# An antibody Fv against a winged helix-turn-helix domain

The starting design was an antibody Fv whose heavy and light chains both reached the target, a winged helix-turn-helix DNA-binding domain. All structures and outcomes here were computed; none was measured.

Target: MNRSLIKKLWKLGDKQFIDYALSCARLTLRERETVQYLLFDGLTQEQAAEKMDISTRGLQGLWSCSVEKILLVPGTIPYINSL

Starting design: VH: QVQLVQSGAEVKKPGASVKVSCKASGYSFTNLVISWVRQAPGQGLEWMGVIIPIGYAFYAQKLQGRVTMTTDTSTSTAYMELRSLRSDDTAVYYCARLEETYFDVWGQGTTVTVSS VL: DIQMTQSPSSLSASVGDRVTITCRASEDVDKYFSWYQQKPGKAPKLLIYATSSLQTGVPSRFSGSGSGTDFTLTISSLQPEDFATYYCQQFLSDATFGQGTKLEIK

This is the structural model for those sequences.
């Protein structure tokens, strides 16, 4: 559910909203790297984990936290639903 | 300490418009996300929409086309305008701060009465 | 829209009673779920957010639980000031509230 919602948001490519959401989400540096690789760069989870020198399980944890933080930014869910 | 203070009661005729204000104090308005919720007499709560700091507004589907939400950052005030009023728009209108997915601070409410 | 159905619609209870109010969502709402208290003539007041997190200043006799589609608000020992109407709310889709549960003190 949460992963499909975030992919819908990024598919739209609304840079203004994405910048707002990322500015509010308070992602850690590693979470921001995870978002960069999986949502901007289009890497697989395995590829991103390799680039970050962590396990795939570790990457999946970062990804799950990142998605939740972005979706909890006020207005994100209403924006996704307006599509 | 965040406070939301709303404009006073309004009496309108069917077909008119109403614009309710919601002034924020004790908070940086540039980070403020304001939602509007109304309550008809003896009824439950109905979400109307939300406006976020970058100026995007999202409205409940059944109100789409009749409602406009705006902000004025110079006065730290959010506005909700409802057009083409009908008698079933008679309600108390609340502004509330949206935090994540819940409303943690509420205005005192504005009674809008629509009658012939 | 996700429909929120509260049970019961109204309830009478005595001071000291344990009170349970339930809310059922028509779809899985994850943790995007909250409870509010509203007294006559007043704005709603947030009690519980993210299903089970207690809002600052809310007495610990209030608790929330549940997951997915079934949620519960519990008052462990009812006090006279708990006379109010209670609303559940989801915000996974456009926000919707339950129809309310009116709690009356005997």
């Amino acid at each position: 559910m949460n992963r499909s919602l975030i992919k819908k948001l990024w598919k739209l490519g609304d840079k203004q909203f994405i910048d707002y959401a990322l500015s509010c989400a308070r992602l850690t540096l590693r979470e921001r790297e995870t978002v960069q690789y999986l949502l901007f760069d289009g890497l697989t989870q395995e590829q991103a984990a390799e680039k970050m020198d962590i396990s795939t399980r570790g990457l999946q944890g970062l990804w799950s936290c990142s998605v939740e933080k972005i979706l909890l930014v006020p207005g994100t869910i209403p924006y996704i639903n307006s599509l | 300490q965040v406070q939301l203070v709303q404009s006073g009661a309004e009496v309108k005729k069917p077909g008119a418009s109403v614009k309710v204000s919601c002034k924020a104090s004790g908070y940086s308005f540039t980070n403020l996300v304001i939602s509007w919720v109304r309550q008809a007499p003896g009824q439950g709560l109905e979400w109307m929409g939300v406006i976020i700091p970058i100026g995007y507004a999202f409205y409940a589907q059944k109100l789409q086309g009749r409602v406009t939400m705006t902000t004025d950052t110079s006065t730290s005030t959010a506005y909700m305008e409802l057009r083409s009023l009908r008698s079933d728009d008679t309600a108390v209108y609340y502004c509330a701060r949206l935090e994540e997915t819940y409303f943690d601070v509420w205005g005192q409410g504005t009674t809008v009465t629509v009658s012939s | 829209d996700i429909q929120m159905t509260q049970s019961p619609s109204s309830l009478s209870a005595s001071v000291g009673d344990r009170v349970t109010i339930t809310c059922r969502a028509s779809e899985d709402v994850d943790k995007y779920f909250s409870w509010y208290q509203q007294k006559p003539g007043k704005a709603p007041k947030l009690l519980i957010y993210a299903t089970s997190s207690l809002q600052t200043g809310v007495p610990s006799r209030f608790s929330g639980s549940g997951s997915g589609t079934d949620f519960t608000l519990t008052i462990s020992s009812l006090q006279p000031e708990d006379f109010a109407t209670y609303y559940c709310q989801q915000f996974l889709s456009d926000a919707t509230f339950g129809q309310g549960t009116k709690l009356e003190i005997k």

Numbering runs sequentially along each chain, without an antibody scheme. Binder residues are marked heavy or light.

CDR-H2 covered a largely aromatic patch: heavy Ile52, Pro53, Ile54 and Tyr56 spread over the target's Gln16, Phe17, Tyr20 and Tyr79, with heavy Tyr56 hydrogen-bonded to target Asp14 and Gln16. Heavy Val33 and Leu98 met target Pro74, while heavy Val50, heavy Phe58 and light Phe91 gathered around target Pro78. Heavy Glu100 and light Tyr32 shared target Leu72, and the light chain also reached the target's N-terminus and Asn81.

## CDR-H3 and the tip of CDR-H2

Round 1 introduced heavy E100I, which was predicted to impair binding severely. Glutamate and isoleucine both lay against target Leu72, so the contacts did not explain the drop. A hydrophobic neighbour was evidently not reason enough to give up the charged side chain.

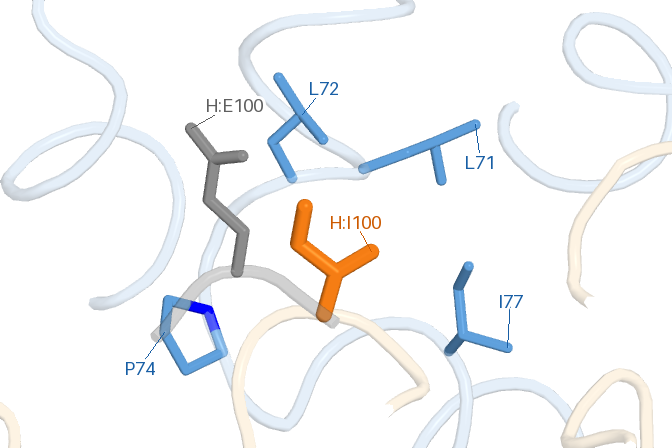
Heavy E100I beside target Leu71, Leu72, Pro74 and Ile77, with the old side chain gray, the new one orange and target residues blue. In every panel, a dashed line is a polar contact in that particular model; a bond that most other predictions lack is treated as absent in the text.

In round 2, heavy I54M had a looser modelled hold than the running best, still the starting design. Isoleucine had rested on target Gln16, Phe17 and Tyr20; methionine let go of Phe17. A flexible, unbranched chain probably filled this aromatic corner less well.

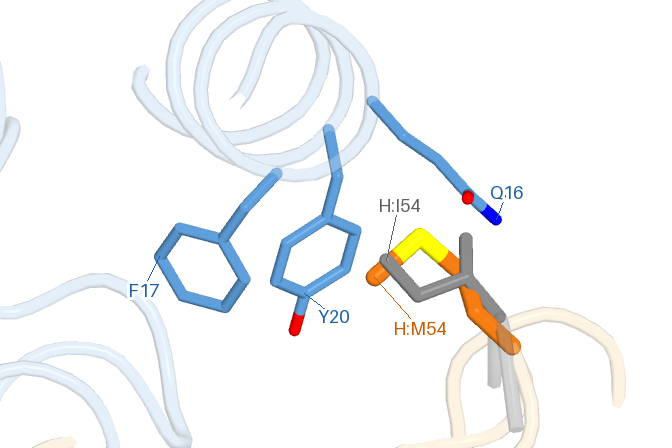
Heavy I54M with target Gln16, Phe17 and Tyr20.

One would expect heavy E99D, in round 3, to bind about as tightly as the running best. Both acids only grazed target Pro74, so shortening the side chain apparently mattered little. The change was not kept.

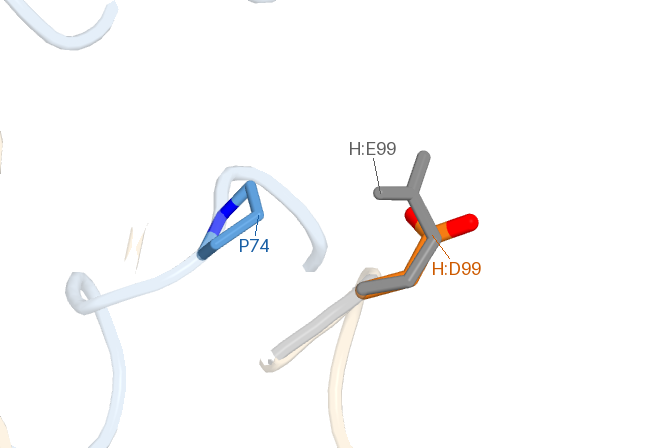
Heavy E99D near target Pro74.

Engineered into the running best in round 4, heavy E100W loosened predicted binding. Tryptophan kept the contact with target Leu72, as isoleucine had, at a smaller cost. With both hydrophobic replacements behind glutamate, its charge or solvation may have mattered, though it had no salt bridge to the target.

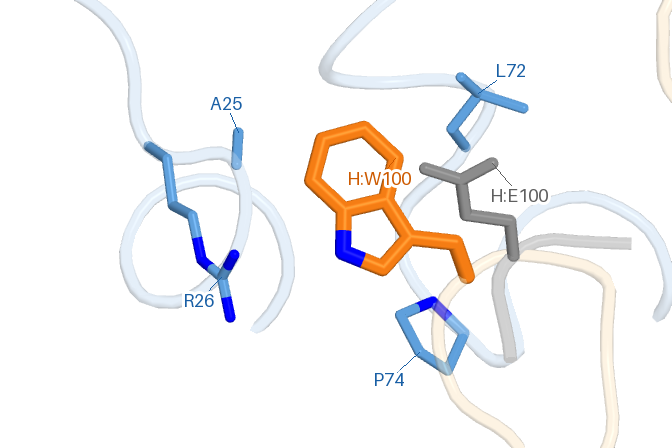
Heavy E100W with target Ala25, Arg26, Leu72 and Pro74.

Heavy I54P, in round 5, presumably made an inferior binder. Proline kept target Gln16 but lost Phe17 and Tyr20, and heavy Val50 and Phe58 came off target Pro78. New contacts elsewhere, including heavy Ile52 on target Gly75, did not compensate. Like methionine, proline gave up Phe17, and its constrained backbone may also have shifted the loop.

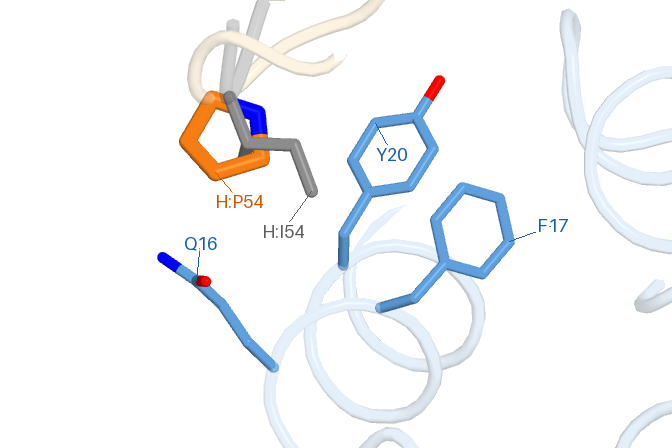
Heavy I54P with target Gln16, Phe17 and Tyr20.

## The flank of CDR-H2

Introduced in round 6, heavy F58V had essentially no effect on computed binding. Valine reached the same target residues as phenylalanine, Pro78, Tyr79 and Ser82, and heavy Ile52 picked up target Gly75. A smaller nonpolar group seemed sufficient, but phenylalanine stayed.

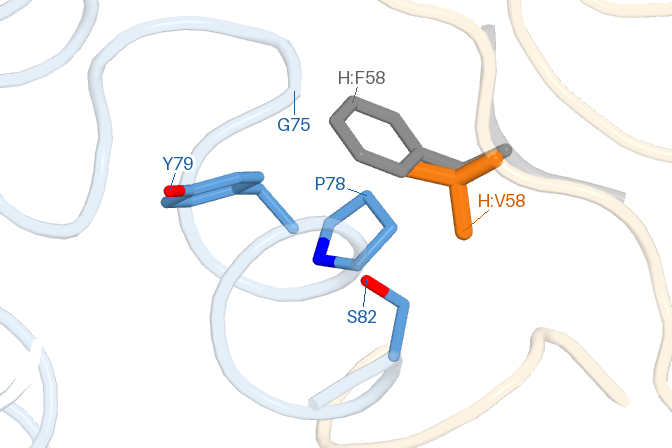
Heavy F58V with target Gly75, Pro78, Tyr79 and Ser82.

Judged against the running best, the predicted hold of heavy Y56A in round 7 was looser. Tyrosine had hydrogen-bonded to target Asp14 and Gln16 while lying against them and against Phe17 and Tyr79. Alanine made no lasting contact, so the cost could have come from polar bonds, packing or both.

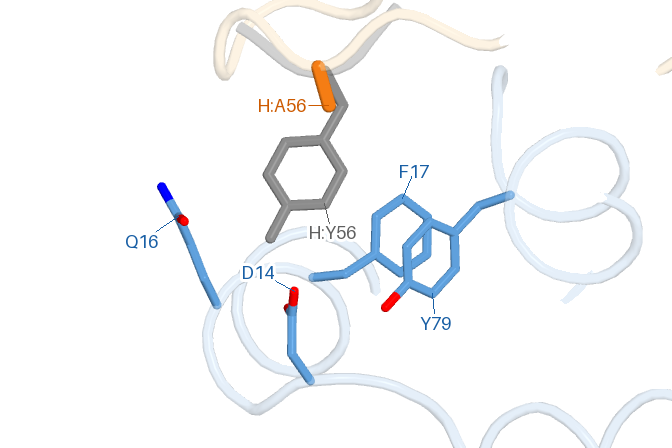
Heavy Y56A with target Asp14, Gln16, Phe17 and Tyr79.

## Around the target's prolines

Round 8 brought heavy L98W, which would be expected to bind more weakly. Leucine had touched target Pro74; tryptophan spanned Pro74 and Pro78, but light Phe91 lost its own contact with Pro78. The larger ring seemed to compete with a neighbour for surface already covered.

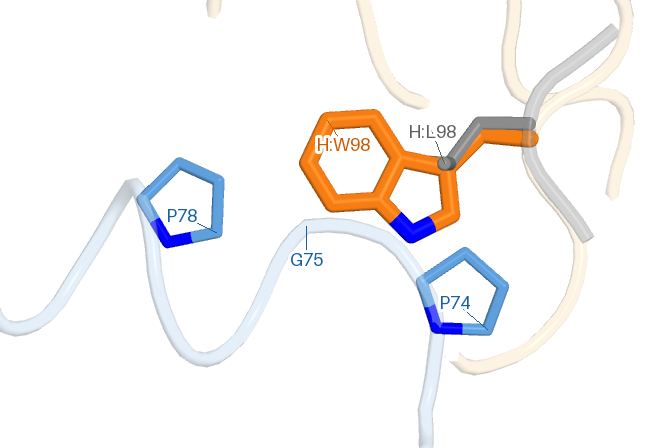
Heavy L98W with target Pro74, Gly75 and Pro78.

In round 9, heavy L98F loosened modelled binding. Phenylalanine traded target Pro74 for Pro78, and heavy Ile52 came away from target Tyr20. Both aromatics had reached toward Pro78 and cost a contact elsewhere, suggesting that leucine was the better size.

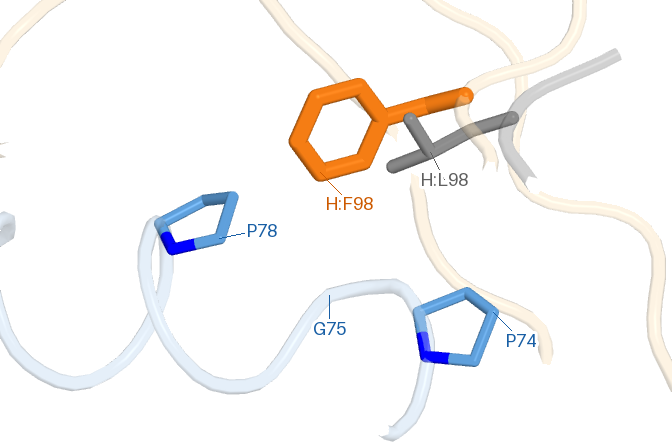
Heavy L98F with target Pro74, Gly75 and Pro78.

Light D94L, in round 10, presumably left the binder inferior to the running best. The CDR-L3 aspartate had only brushed target Asn81, whereas leucine settled against Pro78. That added contact did not explain the result; perhaps the loop or its exposed edge needed a polar residue.

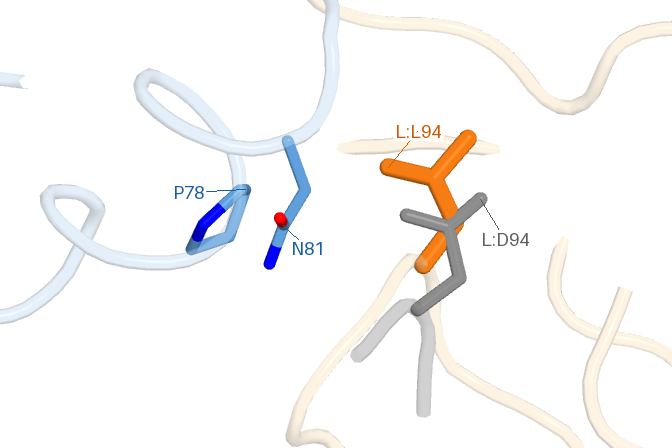
Light D94L with target Pro78 and Asn81.

## CDR-L1 and the centre of CDR-H2

When introduced in round 11, light D30E improved predicted binding. Aspartate had scarcely reached target Asn2, but glutamate formed a salt bridge with Arg3, probably because the extra methylene brought its carboxylate within range. Light Leu92 lost its contact with target Met1 and its backbone hydrogen bond to Asn81. The variant nevertheless became the running best.

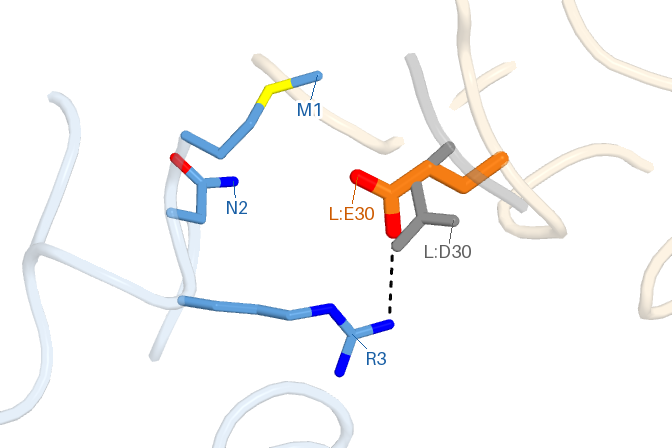
Light D30E with target Met1, Asn2 and Arg3.

Against that new running best, heavy I52L had a firmer modelled hold in round 12. Leucine kept target Phe17 and Tyr20 and added Gly75. Moving the branch one carbon outward likely let it fit closely against the glycine, which has no side chain in the way. It was carried forward alongside light D30E.

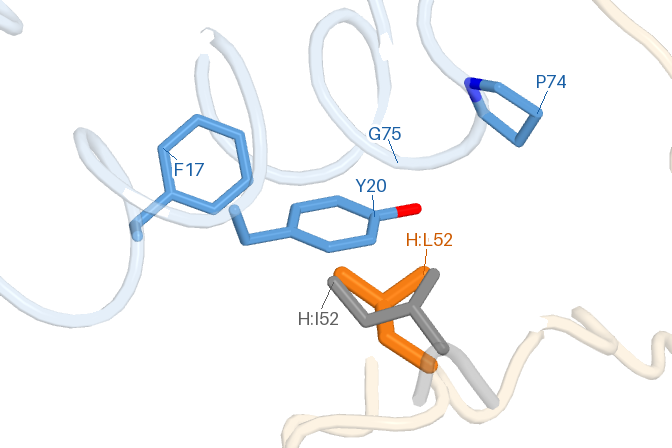
Heavy I52L with target Phe17, Tyr20, Pro74 and Gly75.

## CDR-L3

One would expect light S93Y, in round 13, to bind far more weakly than the running best. Serine had made only glancing contact with target Ile77 and Asn81. Tyrosine lay against Asn81 and made a backbone hydrogen bond to it, while heavy Ile54 lost its packing on target Gln16. Other contacts were gained, so the size of the drop was unexplained, though the bulky ring may have nudged the Fv out of position.

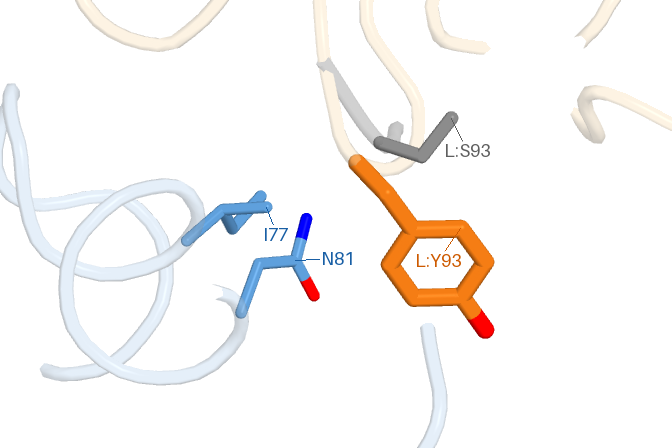
Light S93Y with target Ile77 and Asn81.

Engineered in for round 14, light D94V greatly loosened computed binding. Valine skimmed target Asn81 much as aspartate had, and heavy Tyr56 gained a contact with target Phe17, neither of which accounted for the result. Together with leucine at this position, it suggested that aspartate served the loop's conformation or solvation.

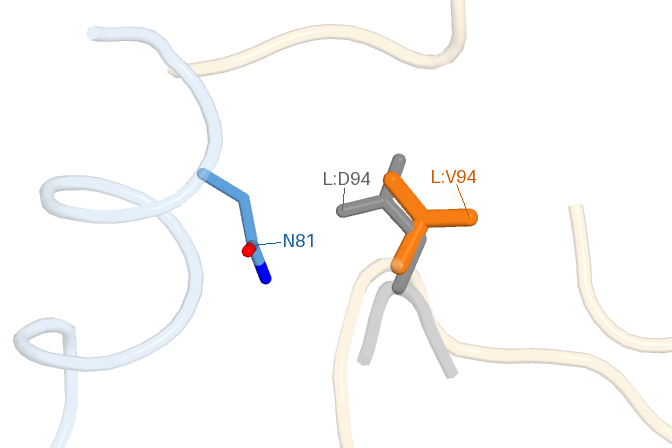
Light D94V near target Asn81.

## The CDR-H2 face

Heavy F58H, in round 15, presumably made a far inferior binder. Phenylalanine had covered target Pro78, Tyr79 and Ser82, but the histidine variant could not be placed reliably on the target, so its contacts could not be read. Since valine had been tolerated in the earlier background, polarity was a likelier problem than size.

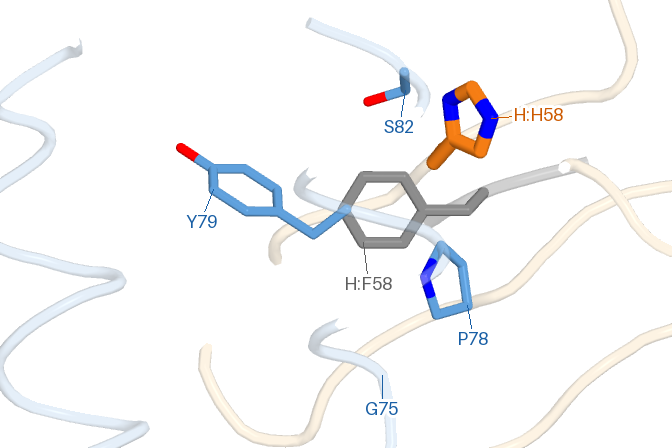
Heavy F58H with target Gly75, Pro78, Tyr79 and Ser82.

Introducing heavy Y56F in round 16 sharply impaired predicted binding. The ring still lay against target Asp14, Gln16 and Tyr79, and added Phe17, but the hydrogen bonds to Asp14 and Gln16 went with the hydroxyl. Heavy Ile54 also lost Gln16, and heavy Leu52 lost target Gly75. A new salt bridge from light Lys31 to target Glu68 did not make up for this. Alanine and phenylalanine both lacked the hydroxyl, which probably anchored the loop.

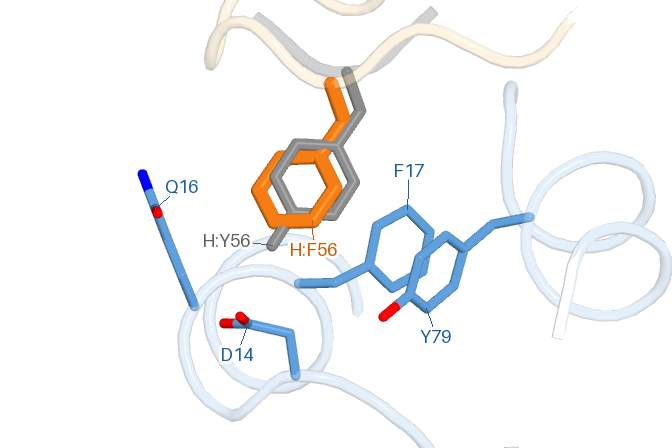
Heavy Y56F with target Asp14, Gln16, Phe17 and Tyr79.

Judged against the running best, heavy L52V in round 17 had a looser computed hold. Valine kept only target Tyr20, giving up Phe17 and Gly75. Heavy Tyr56 gained Phe17 but lost its hydrogen bond to target Gln16. Reach seemed to matter: valine covered least of this patch, isoleucine more and leucine most.

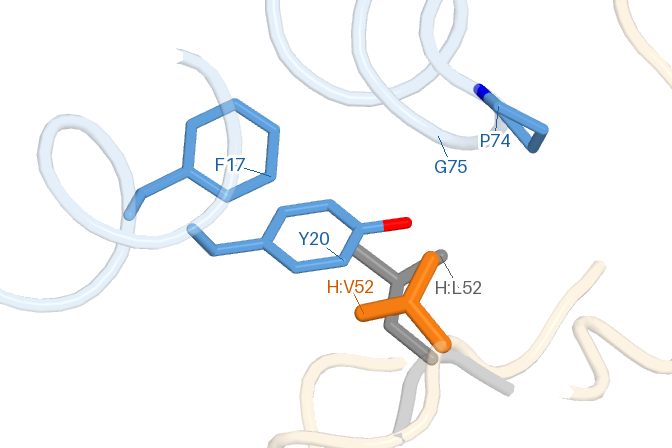
Heavy L52V with target Phe17, Tyr20, Pro74 and Gly75.

## The base of CDR-L1

In round 18, light F33L would be expected to bind more tightly than the running best. Neither side chain made a persistent target contact, so the effect was presumably indirect, perhaps through repacking beneath the loop. Light Glu30 gained a hydrogen bond to the backbone of target Met1 and recovered its salt bridge with Arg3, which had lapsed in the running best. Heavy Tyr56 also regained target Phe17. The change was kept.

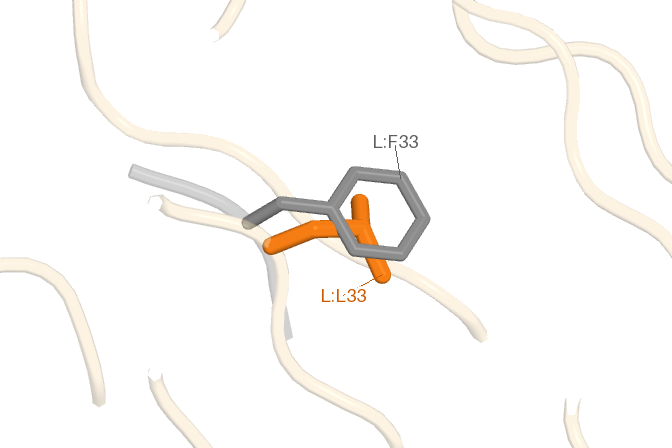
Light F33L, with no target residue close enough to be drawn.

## The assembled interface

The best design overall combined heavy I52L with light D30E + F33L. It was predicted to bind far better than the starting design, with a confidently modelled interface.

Final design: VH: QVQLVQSGAEVKKPGASVKVSCKASGYSFTNLVISWVRQAPGQGLEWMGVILPIGYAFYAQKLQGRVTMTTDTSTSTAYMELRSLRSDDTAVYYCARLEETYFDVWGQGTTVTVSS VL: DIQMTQSPSSLSASVGDRVTITCRASEDVEKYLSWYQQKPGKAPKLLIYATSSLQTGVPSRFSGSGSGTDFTLTISSLQPEDFATYYCQQFLSDATFGQGTKLEIK

In this complex, light Tyr32 lay against target Met1 and Leu72 and hydrogen-bonded to Glu68. Light Leu92 again held target Met1 and Asn81, and heavy Ile54 made a backbone hydrogen bond to target Gln16.

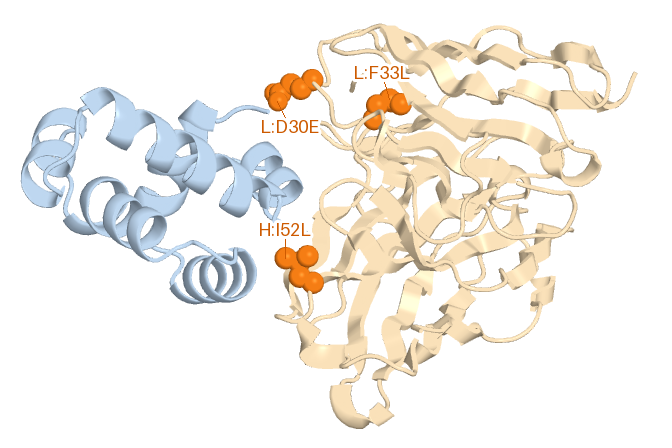
The whole final complex, with the target pale blue, the binder pale orange and side chains differing from the start as orange spheres.

## What this target wants from a binder

The predictions favored branched aliphatic side chains over the target's Phe17 and Tyr20: leucine at heavy 52, long enough to reach Gly75, and isoleucine at heavy 54. Beside them, they favored tyrosine at heavy 56, with its hydroxyl available to target Asp14 and Gln16.

Around target Pro74 and Pro78, they favored nonpolar packing without crowding: leucine at heavy 98 and phenylalanine at heavy 58, where valine did about as well in the starting design. Heavy Val33, heavy Val50 and light Phe91 completed that surface but were never varied. At the target's N-terminus, the preference was for glutamate at light 30 to reach Arg3, with leucine behind it at light 33.

The changes to avoid, by these predictions, were hydrophobic replacements for heavy Glu100 or light Asp94, aromatics at heavy 98, tyrosine at light 93, histidine at heavy 58, valine at heavy 52, methionine or proline at heavy 54, and loss of the heavy Tyr56 hydroxyl. Extra bulk or hydrophobic surface did not by itself help; the predicted gains came from conservative changes in reach and shape.